# Design review: a nanobody against a mycobacterial VOC family protein

The target is a VOC family protein from Mycobacteriaceae. The site spans two helices and their neighboring loops, combining an arginine cluster with a nonpolar patch.

Target sequence: MPPLTVLELYVSDLERSRRFYTCLGLTFTREQYGDRPVHYATLVDGDIILRLLPAGEGPPTRTRLGFALTSPGAVAETVGATRYSVKDRRGMLLTALDPDGNVVELTSLTDFERDFGRSASPDA

Starting nanobody: QVQLVETGGGLVQPGGSLKLSCAASGSTFRFSLMGWYRQAPGKQRELVATMTSNGIIDSEDSVKGRFTISRDNAKNTVYLQMNSLKPEDTAVYYCNAFRKGSGIGDYWGQGTQVTVSS

Here is the predicted structure of the unmutated complex.
């Protein structure tokens, strides 16, 4: 089973997006390859590189991301997350919008491990 | 309606220390990502350090080991302890509070000048 190794987000405001994802507990390294624009990179869960890159003249990324967090409540308050019920799952899904309108799902690590072991993982 | 006020800047010799404070008014502090940024003349504003509401720190490599961010939620205050100061640390230091809700996500202070010179 091949692992996912890299995910890149093209963003309209690099520093604001860095601040948003830092709220989830990620820490970023500033990188620049040659004459290309500065970007940020972090290692998610020890295995996946998340990069934030300036979109420039192109459209920012449109997607949905999910994070399992130890304590999503305080993060949810910081990022303005909304709660709603998800059919066929126990509990509530917390979602927020990142600075470019990407949906970011937040769950507790405990609930994610319980639901993954007993039911299908949450989907977008 | 949210104000951030930085204090503690000043003139210091190389190798010296300063402690910056940023007092927040209003209810945004406890759940905000709090941070320090700096801007030298003719340069872009750059990150120094941030701290999440639950204490996770992110800081620029050039200040790691020399600068320490901390917060006191009871006083709605974030601090930057700056040790081993170098002339290249000379800048205006800004406090930032980030909290995305239904309103504005970023709040900035007016800045405090730090000058490192012999």
């Amino acid at each position: 089973m091949p692992p996912l190794t890299v995910l890149e987000l093209y963003v309209s405001d690099l520093e604001r997006s860095r601040r948003f994802y830092t709220c989830l507990g990620l820490t970023f390294t500033r990188e620049q390859y040659g004459d290309r624009p500065v970007h940020y990179a972090t290692l998610v869960d020890g295995d996946i590189i998340l990069r934030l890159l300036p979109a420039g003249e192109g459209p920012p990324t449109r997607t949905r991301l999910g994070f399992a967090l130890t304590s999503p409540g305080a993060v949810a308050e910081t990022v303005g997350a909304t709660r709603y019920s998800v059919k066929d799952r126990r509990g509530m899904l917390l979602t927020a919008l990142d600075p470019d309108g990407n949906v970011v799902e937040l769950t507790s690590l405990t609930d994610f491990e319980r639901d993954f072991g007993r039911s299908a993982s949450p989907d977008a | 309606q949210v104000q951030l006020v930085e204090t503690g800047g000043g003139l210091v010799q190389p190798g010296g220390s300063l402690k910056l404070s940023c007092a927040a008014s209003g209810s945004t502090f406890r759940f905000s990502l709090m941070g320090w940024y700096r801007q030298a003349p003719g340069k872009q504003r750059e990150l120094v350090a941030t701290m999440t509401s639950n204490g996770i720190i992110d800081s620029e490599d050039s200040v790691k080991g020399r600068f320490t961010i901390s917060r006191d939620n009871a006083k709605n205050t974030v601090y930057l302890q700056m040790n081993s100061l170098k002339p290249e640390d000379t800048a205006v230091y800004y406090c930032n509070a980030f909290r995305k809700g239904s309103g504005i996500g970023d709040y900035w202070g007016q800045g405090t000048q730090v000058t490192v010179s012999s």

All structures and effects are computed predictions, not measurements. Numbering is sequential along each chain, not by an antibody scheme, and residues belong to the binder unless marked as the target's.

## 1. p.Ser32Asn and p.Ile56Val

In the starting design, Ser32 in CDR1 grazes target Thr78, and Ile56 in CDR2 rests on target Gly25. When you put both edits into the binder, predicted affinity falls sharply. No reliable pose emerges, and these modest contacts do not explain the loss.

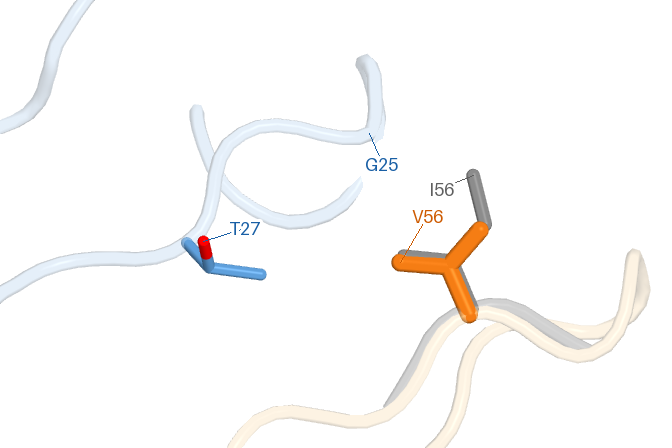
The p.Ile56Val edit is overlaid on the earlier pose, with the old side chain gray, the new one orange, and target Gly25 and Thr27 blue. Throughout, dashed lines are the polar contacts of just the one model drawn; the text goes by what most predictions agree on, which may be fewer bonds.

## 2. p.Phe31Ile, p.Leu33Arg and p.Thr52Val

Phe31 touches target Glu77, and its backbone hydrogen-bonds to target Thr78. Leu33 lies against target Arg19, Thr22 and Cys23, and Thr52 against target Thr22. Here the edits greatly lower predicted binding. The pose is uncertain. Repulsion between Arg33 and target Arg19 is plausible but is not tested separately.

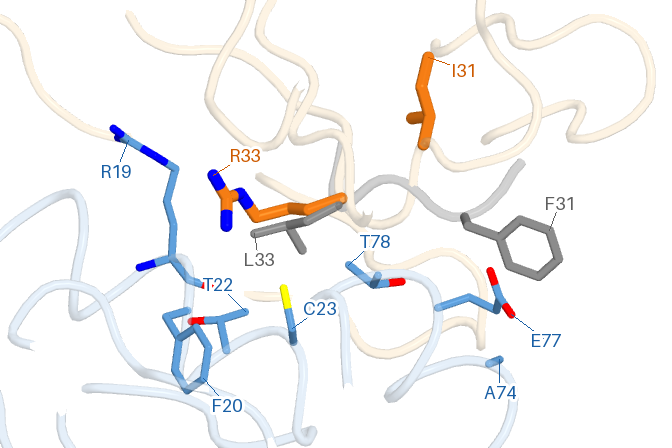
The p.Leu33Arg and p.Phe31Ile edits are overlaid on the earlier pose near target Arg19, Cys23 and Glu77.

## 3. p.Asp106Phe

Asp106 in CDR3 forms salt bridges with target Arg16 and Arg19. This edit is expected to weaken the complex severely. The candidate has no dependable pose, probably because phenylalanine cannot pair with either positive charge.

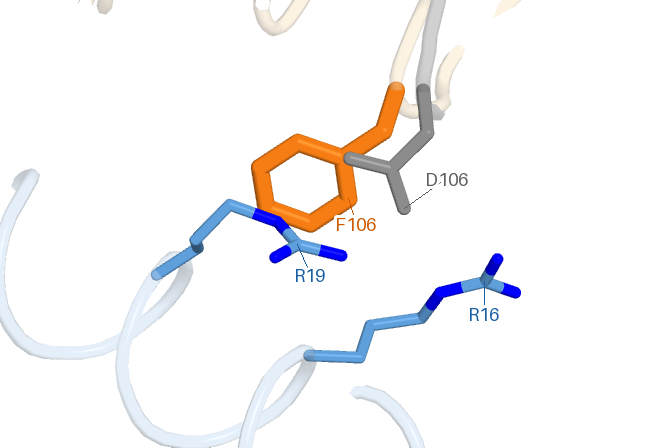
The p.Asp106Phe edit is overlaid on the earlier pose beside target Arg16 and Arg19.

## 4. p.Arg99Lys

Arg99 in CDR3 makes a salt bridge with target Glu77, hydrogen-bonds to its backbone and touches target Thr78. The variant's predicted affinity decreases. Its placement is unclear, but since lysine keeps the charge, arginine's reach or hydrogen-bonding geometry may matter.

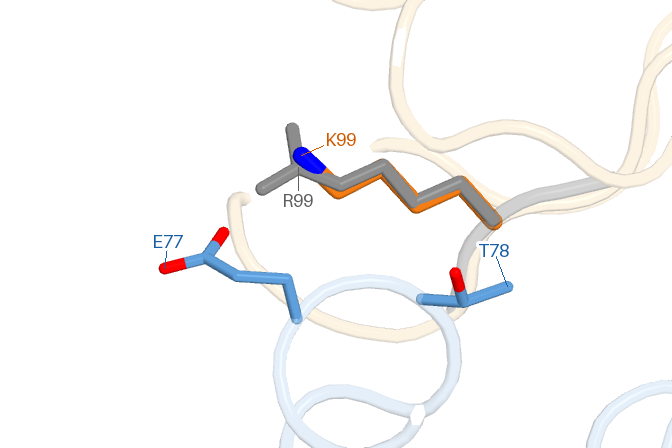
The p.Arg99Lys edit appears with target Glu77 and Thr78.

## 5. p.Ser53Asp and p.Asp106Gln

Ser53 in CDR2 brushes target Ala74 and Thr78, while Asp106 pairs with target Arg16 and Arg19. When you introduce both edits, modelled affinity falls steeply. No trustworthy pose results. Losing the charge at 106 would fit candidate 3, although Asp53 may contribute.

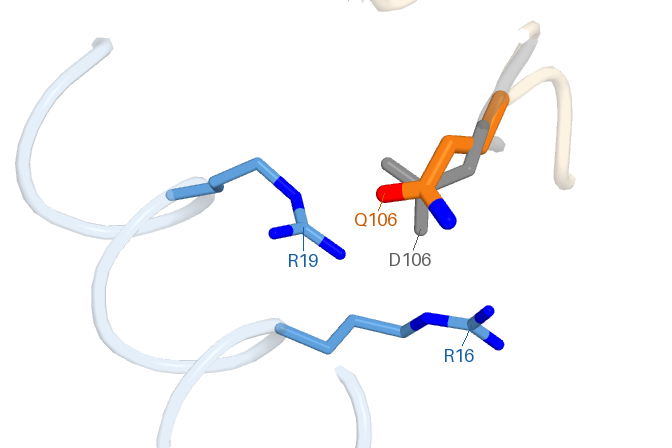
The p.Asp106Gln edit is overlaid on the earlier pose beside target Arg16 and Arg19.

## 6. p.Ile56Thr, p.Asn96Leu and p.Lys100Ile

Ile56 sits on target Gly25, and Asn96 in CDR3 just reaches target Arg19. Lys100 touches target Val79 and hydrogen-bonds to the target backbone at Thr78, Gly80, Leu97 and Asp98. Here the edits greatly raise predicted binding, and this candidate becomes the current lead.

Thr56 stays on target Gly25, Leu96 settles against target Arg19, and Ile100 meets target Phe20, Cys23 and Val79. Ser32 and Tyr37 gain hydrogen bonds to target Thr78 and Glu15 respectively, while Phe31 loses its contacts. Better nonpolar packing is a likely reason, though no single edit can take the credit.

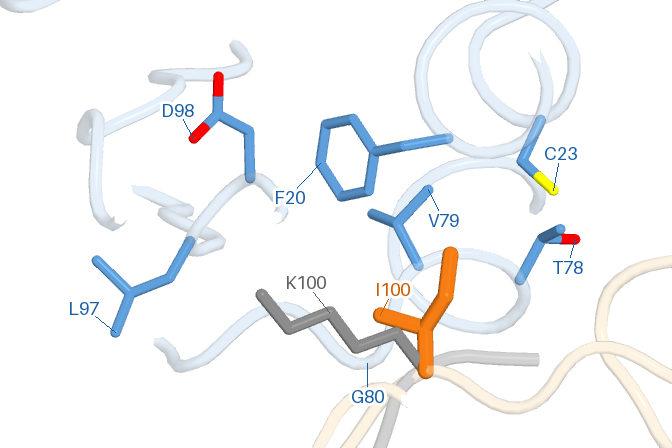
The p.Lys100Ile edit appears with target Phe20, Cys23 and Val79.

## 7. p.Asp58Asn, p.Phe98Val and p.Ile104Phe

Asp58 in CDR2 forms a salt bridge with target Arg18. In CDR3, Phe98 contacts target Arg16, Arg19, Phe20 and Cys23, and Ile104 contacts target Arg16, Asp98 and Pro99. The edits are expected to weaken the complex greatly. Without a reliable pose, lost charge pairing and lost aromatic packing both remain possible causes.

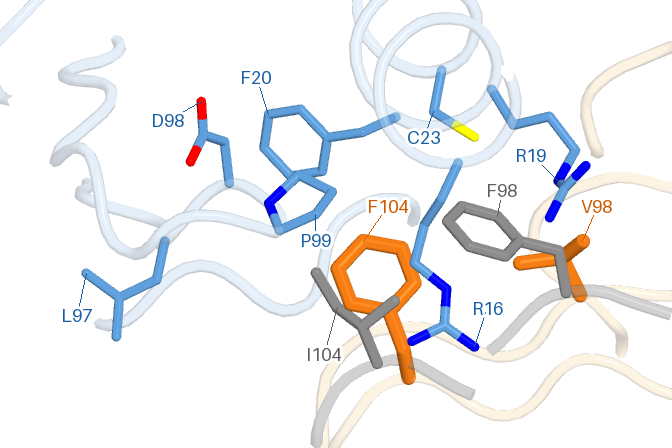
The p.Ile104Phe and p.Phe98Val edits appear with target Arg16, Phe20 and Pro99.

## 8. p.Phe98Glu and p.Ile104Phe

Phe98 lies along the target's arginine-bearing helix, and Ile104 spans target Arg16, Asp98 and Pro99. This variant's computed affinity decreases.

The pose shifts, with Glu98 forming salt bridges to target Arg16 and Arg19 and the Phe104 backbone bonding to target Arg16. Leu33 leaves target Thr22 and Cys23, suggesting that the new charge pairs do not repay the disturbed packing.

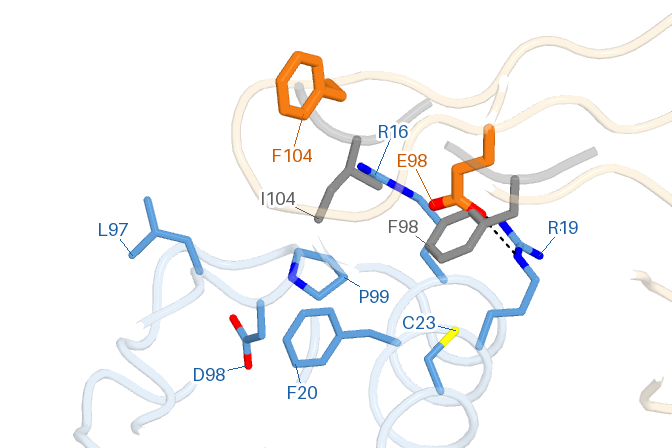
The p.Phe98Glu and p.Ile104Phe edits appear with target Arg16, Arg19 and Pro99.

## 9. p.Asp58Ser, p.Leu96Ile and p.Phe98Tyr

Asp58 pairs with target Arg18, Leu96 touches target Arg19, and Phe98 lies along the same helix. When you make all three edits, predicted affinity falls sharply. The pose is unresolved. As in candidate 7, the acid at 58 is gone, which makes it a suspect without isolating it.

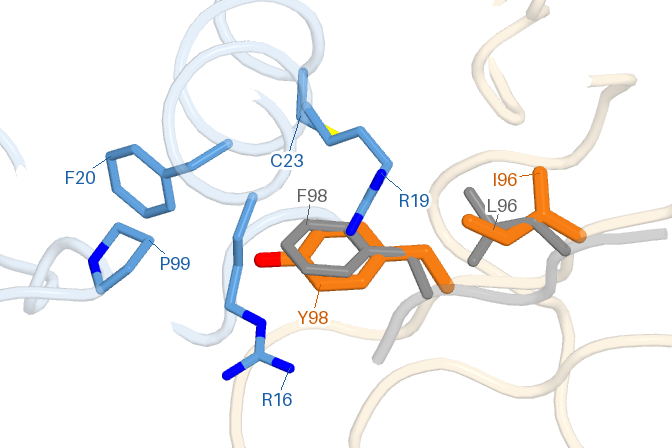
The p.Phe98Tyr and p.Leu96Ile edits appear with target Arg19, Phe20 and Cys23.

## 10. p.Asn54Leu and p.Gly103Thr

Asn54 in CDR2 skims target Ala74, Val75 and Thr78, while Gly103 in CDR3 makes no lasting contact. Here the pair raises predicted binding, and both edits join the current lead.

Leu54 rests against target Ala74 and Val75, while Thr103 remains unengaged. Leucine's fit to that nonpolar surface is the likelier explanation, though Thr103 could influence loop shape.

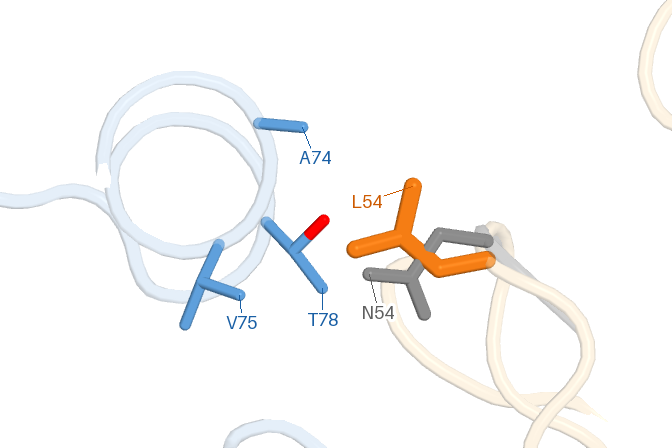
The p.Asn54Leu edit appears with target Ala74, Val75 and Thr78.

## 11. p.Ile100Tyr

Ile100 occupies the patch formed by target Phe20, Cys23 and Val79. The edit is expected to weaken the complex greatly. Tyr100 trades target Cys23 for Pro99, and Phe98 loses target Phe20 and Cys23. The larger ring probably disrupts the local fit.

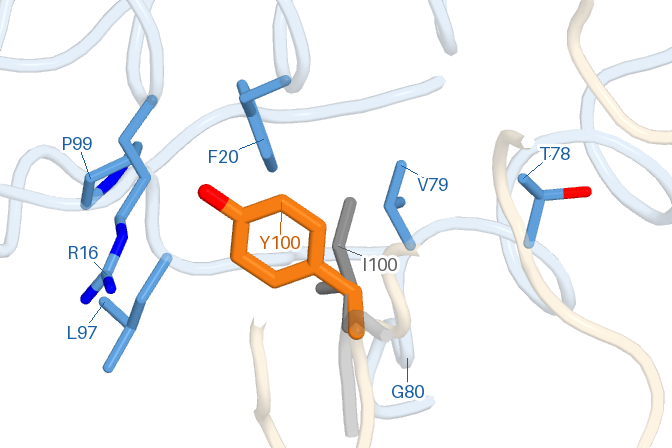
The p.Ile100Tyr edit appears with target Phe20, Val79 and Pro99.

## 12. p.Gly105Glu

Gly105 in CDR3 has no persistent target contact. The variant's predicted affinity increases, so Glu105 enters the current lead.

Glu105 only grazes target Arg16, while Tyr37 and Thr50 gain hydrogen bonds to target Arg18 and Thr56 reaches target Thr22. Extra negative charge near the arginines may help even without a new salt bridge.

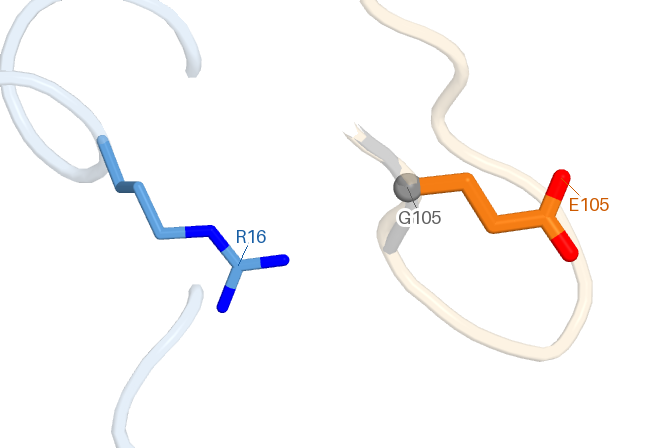
The p.Gly105Glu edit appears with target Arg16.

## 13. p.Ile104Phe

Ile104 touches target Arg16 and Pro99, and its backbone bonds to that arginine. When you put phenylalanine here, predicted affinity roughly holds, and the current lead keeps Ile104. The ring adds target Phe20 and Asp98, but the backbone bond disappears, as do the Tyr37 and Thr50 bonds to target Arg18. Gains and losses may cancel.

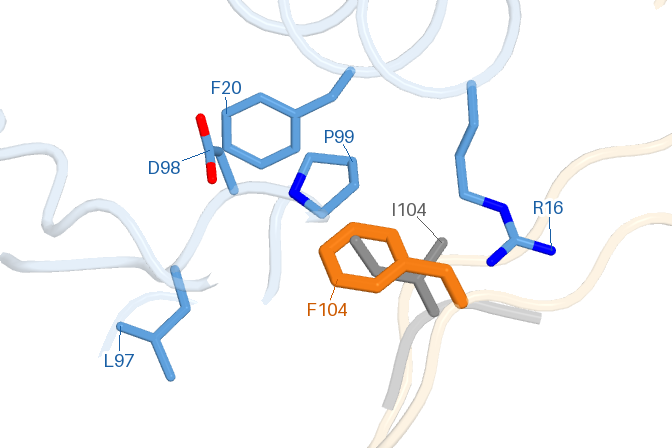
The p.Ile104Phe edit appears with target Arg16, Phe20, Asp98 and Pro99.

## 14. p.Leu33Pro and p.Asp106Tyr

Leu33 covers target Arg19, Thr22 and Cys23, and Asp106 bridges target Arg16 and Arg19. Here the edits drastically lower modelled binding. No credible pose remains. Charge loss at 106 again fits, and proline may also distort the backbone.

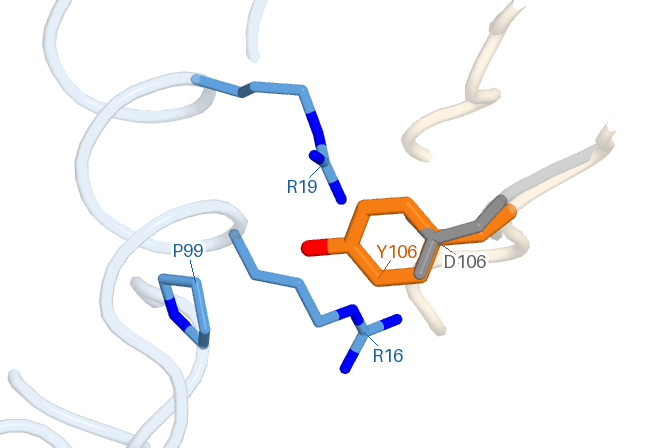
The p.Asp106Tyr edit is overlaid on the earlier pose near target Arg16, Arg19 and Pro99.

## 15. p.Thr52Ser

Thr52 in CDR2 contacts target Thr22 and Cys23. The edit is expected to leave the complex about as stable, and it is not carried forward. Ser52 retains only target Cys23, so the threonine methyl appears dispensable.

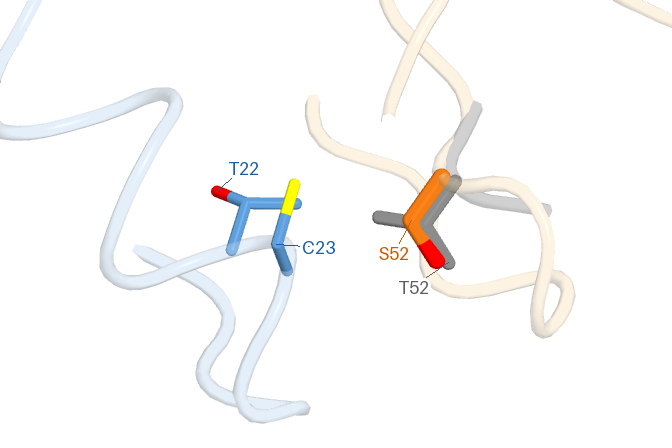
The p.Thr52Ser edit appears with target Thr22 and Cys23.

## 16. p.Phe98Ser

Phe98 rests on target Arg19, Phe20 and Cys23. The variant's computed affinity is roughly maintained, and the current lead stands. Ser98 makes no stable contact, so the contacts do not explain this tolerance. It suggests that losing the ring does not by itself account for candidates 7 and 8, although those derive from an earlier lead.

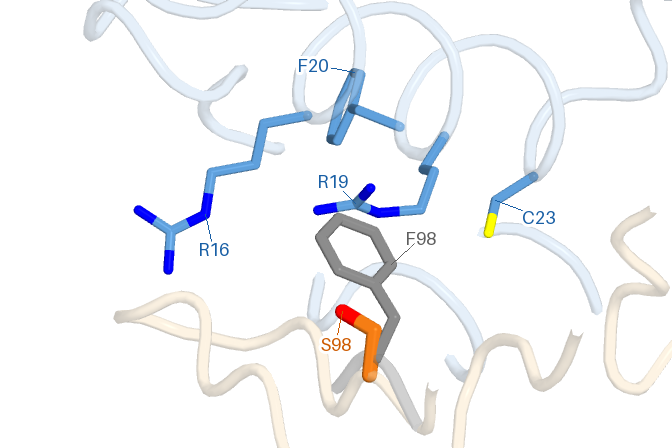
The p.Phe98Ser edit appears with target Arg19, Phe20 and Cys23.

## 17. p.Ile100Asp

Ile100 sits against target Phe20, Cys23 and Val79. When you substitute aspartate, predicted affinity falls steeply. Asp100 loses target Cys23, and Tyr37 and Thr50 release target Arg18. Burying a charge is probably costly, and with candidate 11 this points to a preference for an aliphatic side chain.

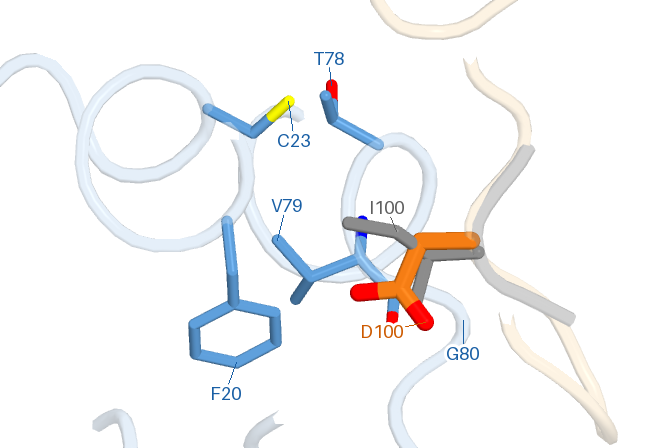
The p.Ile100Asp edit appears with target Phe20, Cys23 and Val79.

## 18. p.Ser32Asn and p.Leu33Ala

Ser32 hydrogen-bonds to the backbone of target Thr78, and Leu33 contacts target Arg19, Thr22 and Cys23. Here the pair greatly lowers predicted binding. In a shifted pose, Asn32 keeps the bond but Ala33 has no steady contact. Lost leucine packing is a likely cause, although Asn32 also features in candidate 1 and cannot be cleared.

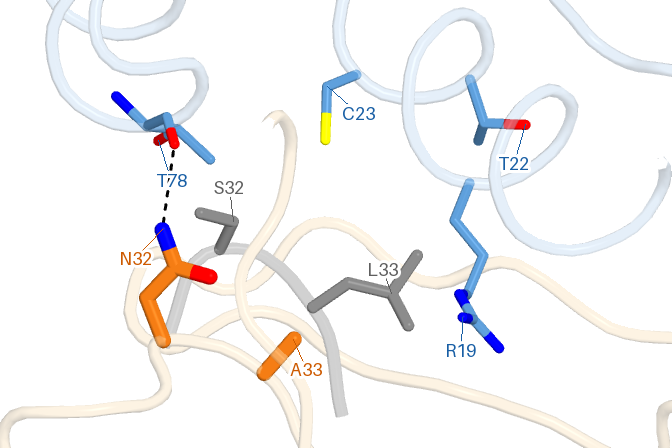
The p.Leu33Ala and p.Ser32Asn edits appear with target Arg19, Thr22, Cys23 and Thr78.

## The resulting design and what the target favors

Candidate 12 is the best overall, with far stronger predicted binding than the start. It carries p.Asn54Leu, p.Ile56Thr, p.Asn96Leu, p.Lys100Ile, p.Gly103Thr and p.Gly105Glu.

Final sequence: QVQLVETGGGLVQPGGSLKLSCAASGSTFRFSLMGWYRQAPGKQRELVATMTSLGTIDSEDSVKGRFTISRDNAKNTVYLQMNSLKPEDTAVYYCLAFRIGSTIEDYWGQGTQVTVSS

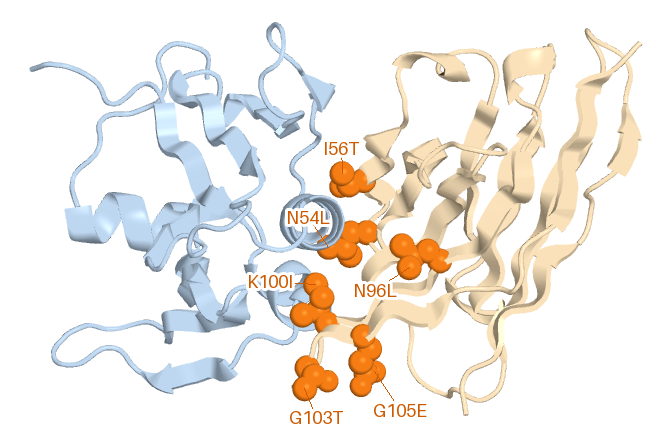
The whole final complex shows the target in pale blue, the binder in pale orange and the edited side chains as orange spheres.

The predictions favor acidic side chains facing the target's arginines: Asp106 against target Arg16 and Arg19, Glu105 nearby, and probably Asp58 against target Arg18. They also favor aliphatic packing, most clearly Ile100 on target Phe20, Cys23 and Val79. Leu33 and Leu96 near target Arg19, and Leu54 on target Ala74 and Val75, fit that pattern, though they are tested only alongside other edits.

Positions 52 and 98 tolerate serine, and 104 tolerates phenylalanine, without predicted gain. The predictions argue against neutralizing Asp106, placing a bulky ring or an acid at 100 and, less certainly, replacing Leu33 or Asp58.